# Fitting a helical minibinder to a DUF3168 domain

A glycine lies amid the β-strands of this site, and its lack of a side chain leaves room for a partner to come close to the backbone. Hydrophobic and charged residues surround it, with a proline-rich loop to one side. The target is a DUF3168 domain-containing protein from Candidatus Bathyarchaeota.

Target sequence: MYKEIVEKILNLLQADATLSQTVKKWYFGFPPNPTQFPYIAVKFRGSRVRVETSYKERYEMDFEILVVDASMKEDDAEKSVMSLVETIDNVLDGNPTLDGLVDDSHISEVASETTLTEKGGVMVGALIMFTCFKTQI

Starting binder, 86 residues: SRERRERRRERIEEIEEIIEELKELIRRSSSLRFKLKVRLVIDALRGLIDRIKDVDDDDEDEDEANERAFRALKARADELFEEARQ

All structures and binding effects here come from computational prediction, not measurement.

The binder presents its second helix to the target, laying Leu32, Leu36 and Leu40 across the strands. Each mutant is compared with the template, the best design so far. Residues belong to the binder unless identified as the target's.

## Leu40 to Glu, Arg46 to Leu

This mutant is strongly disfavored by the calculation and has no reliable pose. In the template, Leu40 covers target Val68, Met123 and Gly125, while Arg46 hydrogen-bonds to target Asn33 and the Pro32 backbone. Burying a carboxylate on that greasy patch, beside target Glu113, is a plausible cost, though the two changes cannot be separated.

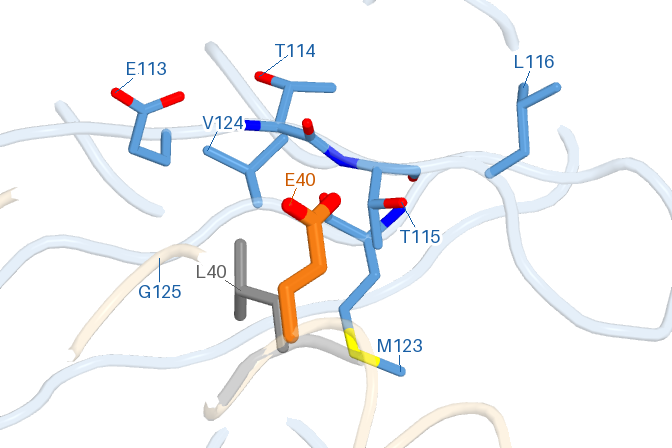
Leu40 to Glu, overlaid on the template pose near target Glu113, Met123 and Gly125, with the old side chain gray, the new one orange and target residues blue. Here and below, any dashes link polar atoms that lie close in one sampled model; the text counts only contacts that most of the models share.

## Arg33 to Gln, Arg39 to His, Ala44 to Ile, Arg51 to Tyr

Together these changes are expected to hurt. Arg33 forms a salt bridge with target Glu113, Arg39 rests on target Phe30 and Leu66, and Arg51 hydrogen-bonds to the target's Glu118 backbone. The replacements may lack the reach for these contacts, but the model cannot place the binder dependably.

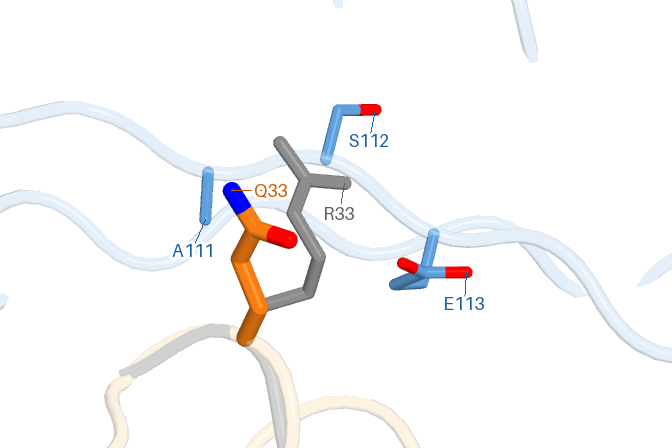
Arg33 to Gln, overlaid on the template pose beside target Ala111, Ser112 and Glu113.

## Lys35 to Trp, Ala44 to Arg, Gly47 to Arg, Arg51 to Tyr

The mutant underperforms in silico, and its placement is uncertain. Tryptophan cannot keep Lys35's salt bridge with target Glu64. Ala44 and Gly47 only graze the target around Glu118, and two long arginines might crowd that edge.

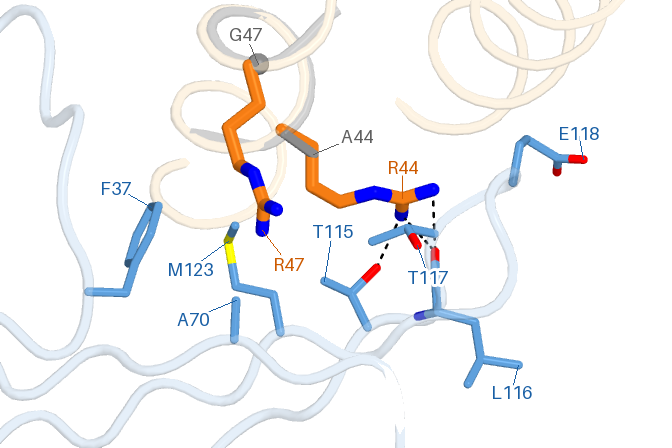
Ala44 to Arg and Gly47 to Arg near target Phe37, Leu116, Glu118 and Met123.

## Lys35 to Tyr, Arg46 to Phe

This pair is predicted to be neutral. Tyr35 gives up the salt bridge to target Glu64, escapes the like charge of target Arg45, and settles against target Phe30 and Leu127. Phe46 exchanges hydrogen bonds for packing along target Pro32, Asn33 and Pro34. Gains and losses may cancel.

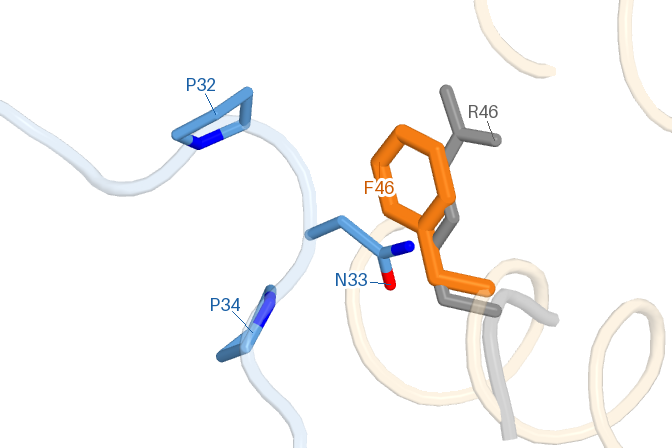
Arg46 to Phe beside target Pro32, Asn33 and Pro34.

## Lys37 to Asn, Leu40 to Gln

The calculation rates this mutant about level with the template, but in a different pose. Asn37 loses the lysine's contact with target Glu113, and Gln40 leaves the hydrophobic patch and merely brushes target Ser108. The tie therefore does not show that glutamine fits the leucine's site, and the template stays.

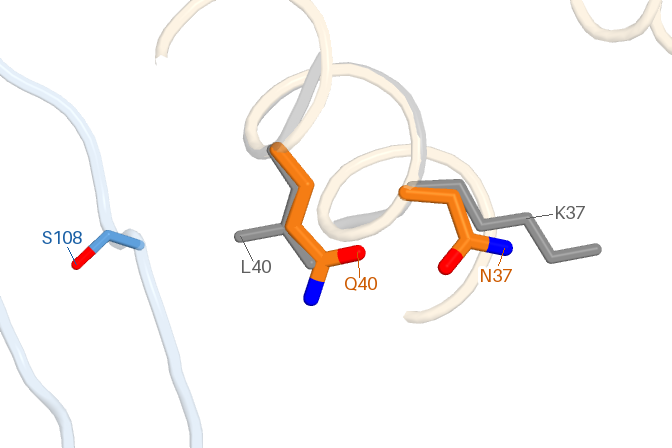
Leu40 to Gln and Lys37 to Asn, with the template binder overlaid on the new pose and target Ser108 shown.

## Leu32 to His

Histidine here is expected neither to help nor to hurt. Leu32 spreads over target Glu64, Glu109, Ala111, Leu127 and Met129. His32 keeps only Met129 of these, but packs against and hydrogen-bonds to target Arg45. Meanwhile Lys35 loses its salt bridge and Leu36 loses touch with target Ala111 and Leu127. The new polar contact may offset those losses.

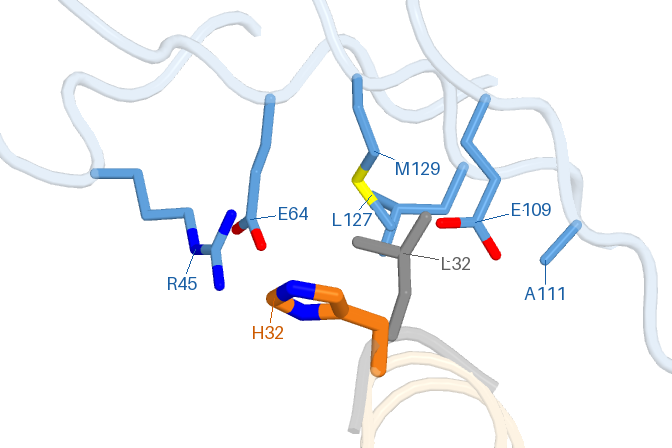
Leu32 to His among target Arg45, Glu64, Leu127 and Met129.

## Arg33 to Leu, Arg51 to Trp

Predicted binding is essentially unchanged. Leu33 still touches target Ala111, but loses the salt bridge to target Glu113 and the hydrogen bond to the target's Ser112 backbone. Trp51 replaces a backbone hydrogen bond with packing against target Glu118 and Lys119. Arg33's polar contacts thus appear dispensable, at least alongside Trp51.

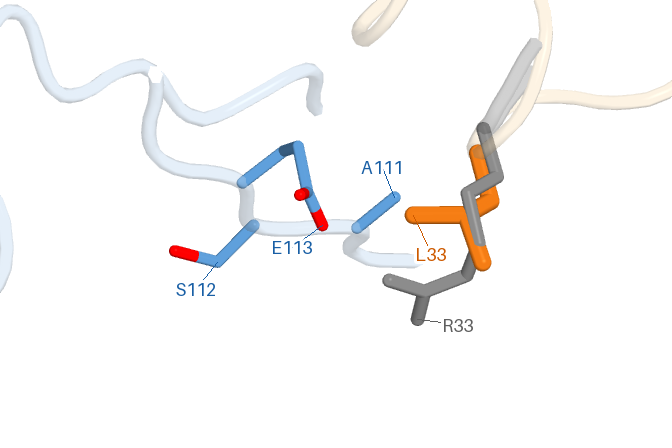
Arg33 to Leu beside target Ala111, Ser112 and Glu113.

## Leu36 to Met, Leu40 to Ile

These conservative changes are predicted to destabilize the complex, and no trustworthy pose emerges. Both leucines lie over target Gly125, with Leu36 also touching target Ala111, Ala126 and Leu127. Methionine is more flexible, and isoleucine branches closer to the backbone, so shape may matter here as well as hydrophobicity.

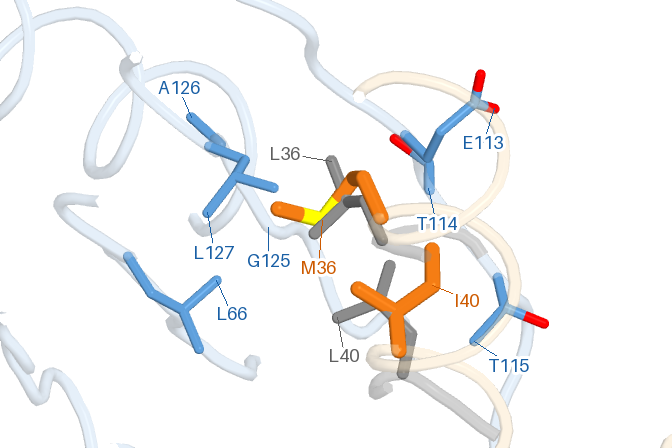
Leu36 to Met and Leu40 to Ile near target Glu113, Gly125 and Leu127.

## Leu32 to Lys, Leu36 to Asp, Ala44 to Gln, Arg51 to Tyr

This combination is predicted to be highly deleterious. Charges replace both leucines that cover target Ala111 and Leu127, and stripping water from them would be costly, especially for Asp36 near target Glu113. With four changes and no dependable pose, that remains an inference.

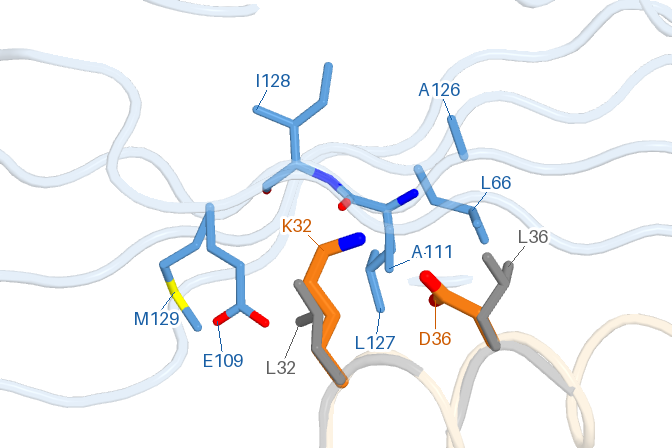
Leu36 to Asp and Leu32 to Lys, overlaid on the template pose near target Ala111, Leu127 and Met129.

## Lys37 to Glu, Asp43 to Tyr, Ala44 to Met, Leu48 to Asn

The calculation disfavors this mutant and leaves its docking unresolved. Glu37 would face the like charge of target Glu113. Asp43 sits between target Pro34 and Met123, hydrogen-bonded to target Tyr39, where a tyrosine next to Met44 may be too bulky. Leu48's contact with target Glu118 is also at risk.

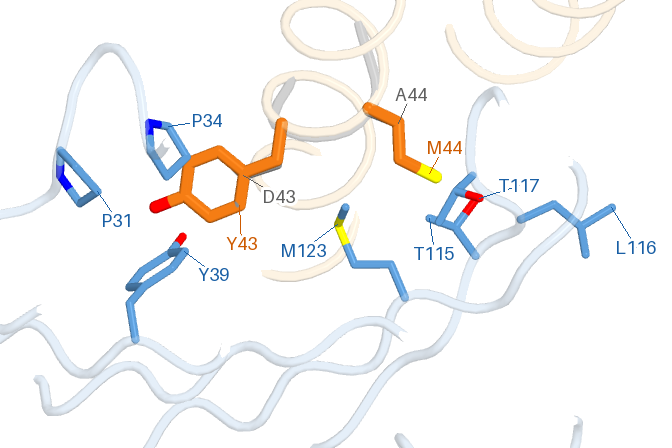
Asp43 to Tyr and Ala44 to Met, overlaid on the template pose near target Pro34, Tyr39 and Met123.

## Arg46 to Phe

On its own, this change outperforms the template in silico and is carried forward. Phe46 drops the arginine's hydrogen bonds and lies against target Pro32 and Asn33, while Arg51 gains packing on target Glu118. Aromatic rings pair well with proline, which may explain the gain. The earlier tie suggests that Tyr35 was cancelling this benefit.

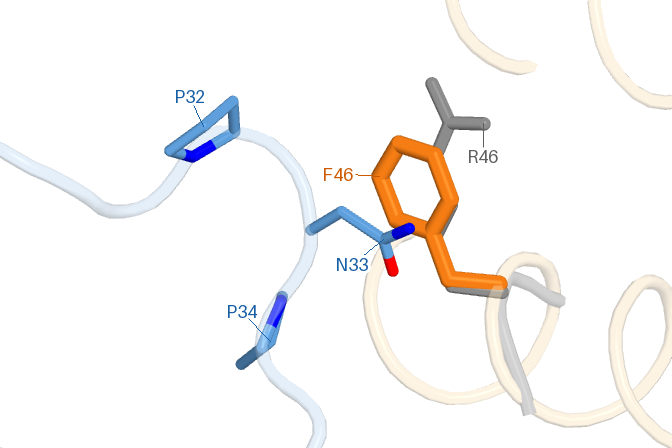
Arg46 to Phe against target Pro32, Asn33 and Pro34.

## Leu32 to Ala, Lys37 to Arg, Leu40 to Ser, Arg76 to His

The mutant underperforms the new template by a wide margin in silico, with no credible pose. Alanine and serine are probably too small to cover the leucines' patches around target Leu127 and Met123. Arg37 keeps its charge, and Arg76 on the third helix hardly reaches target Thr115, so those changes seem less likely causes.

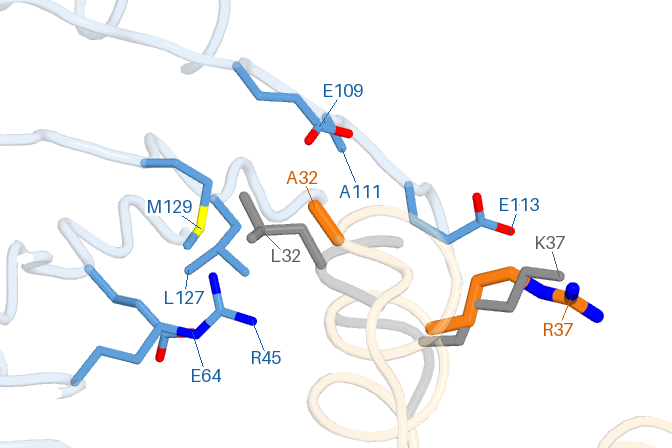
Leu32 to Ala and Lys37 to Arg near target Ala111, Glu113, Leu127 and Met129.

## Leu32 to Thr

Threonine is predicted to be deleterious. It hydrogen-bonds to target Glu109 and still touches target Leu127, but loses target Ala111 and Met129. Leucine and the tolerated histidine both reach Met129, suggesting that this position needs a longer side chain.

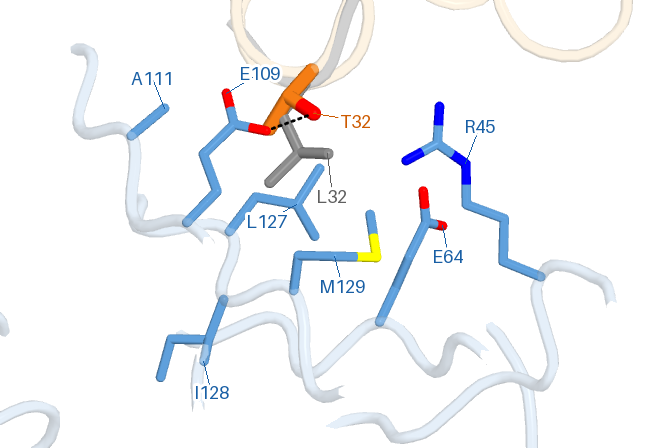
Leu32 to Thr among target Glu109, Ala111, Leu127 and Met129.

## Asp43 to Ile, Leu73 to Phe

The pair is predicted to stabilize the complex and joins the template. Ile43 gives up the hydrogen bond to target Tyr39 but stays against target Pro34 and Met123, nonpolar neighbors that should suit it better than a carboxylate. On the third helix, Phe73 reaches target Thr117 and Glu118, where leucine made no lasting contact. Either change could supply the gain.

There are apparent costs. Ser30 loses its backbone hydrogen bond to target Arg45, and Arg39 loses its contacts with target Pro31 and Leu66 while nearing positively charged target Lys43.

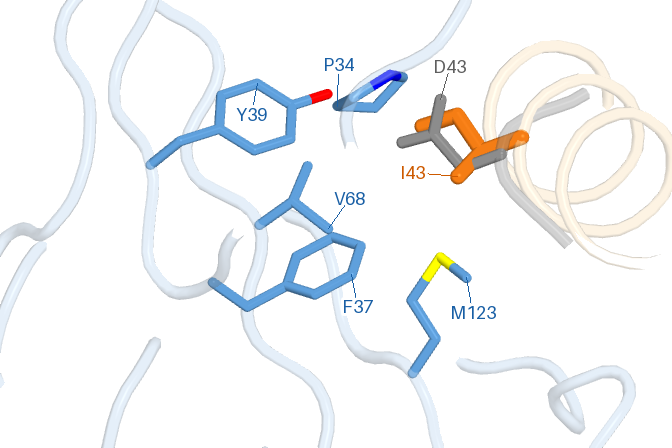
Asp43 to Ile among target Pro34, Tyr39 and Met123.

## Ser30 to Asp, Lys35 to Arg, Val41 to Ile, Gly47 to His

These changes are favored by the calculation, and all enter the template. His47 hydrogen-bonds to the target's Pro34 backbone and packs against target Phe37 and Glu118, filling space that glycine left empty. Arg35 keeps the salt bridge to target Glu64 and adds packing on target Arg45 despite their like charges. Asp30 and Ile41 make only glancing contact, while neighboring Ser29 gains a backbone hydrogen bond to target Arg45. No single change can be credited.

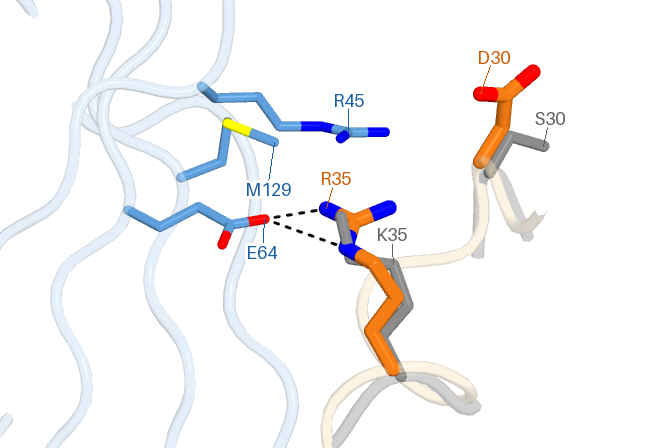
Lys35 to Arg and Ser30 to Asp near target Arg45, Glu64 and Met129.

## Ser29 to Phe, Lys37 to Gln, Arg39 to Gly, Leu40 to Ile

This set is expected to hurt badly, and the pose becomes unreliable. Glycine removes Arg39's packing on target Phe30 and tends to weaken helices. Gln37 removes a positive charge beside target Glu113, Phe29 may disturb the loop by target Arg45, and Ile40 again reshapes a central contact. Their separate effects are unknown.

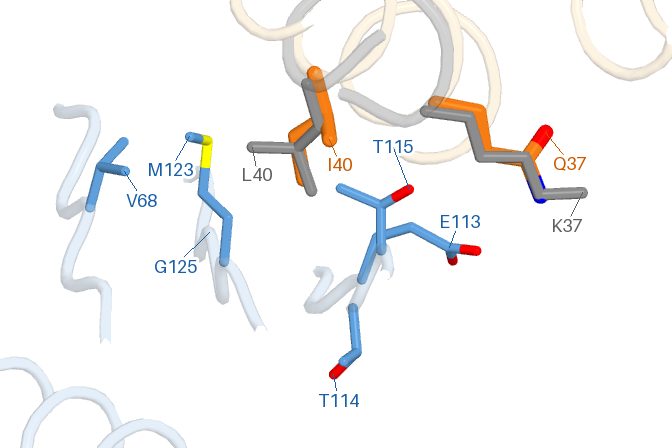
Leu40 to Ile and Lys37 to Gln near target Val68, Glu113, Met123 and Gly125.

## The resulting design

The best design carries Ser30 to Asp, Lys35 to Arg, Val41 to Ile, Asp43 to Ile, Arg46 to Phe, Gly47 to His and Leu73 to Phe. It far outperforms the starting binder in silico, with a confidently modelled interface.

Final sequence: SRERRERRRERIEEIEEIIEELKELIRRSDSLRFRLKVRLIIIALFHLIDRIKDVDDDDEDEDEANERAFRAFKARADELFEEARQ

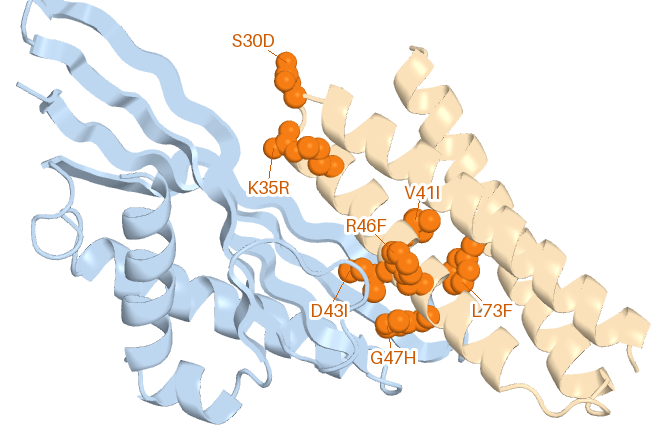
The final complex, with the target pale blue, the binder pale orange and side chains that differ from the start as orange spheres.

## What this target wants

The predictions favor keeping Leu32, Leu36 and Leu40 over the target's strands, from Met129 and Leu127 across Gly125 to Met123. Position 32 tolerates histidine but not the shorter threonine. Mutants with charged or small residues in this row fare badly, and even those with similar hydrophobic replacements underperform.

The predicted gains lie around this core. Phe46 against the target's proline-rich loop is the only benefit isolated to one change. Nonpolar Ile43 by target Pro34 and Met123, His47 by target Phe37, and Phe73 by target Thr117 and Glu118 are favored within combinations. Positive residues at 33 and 35 complement target Glu113 and Glu64, although neither salt bridge appears essential.

Avoid disturbing the central leucines, and be wary of enlarging Ala44 or replacing Arg39, since every mutant that does so is disfavored, though always with other changes present.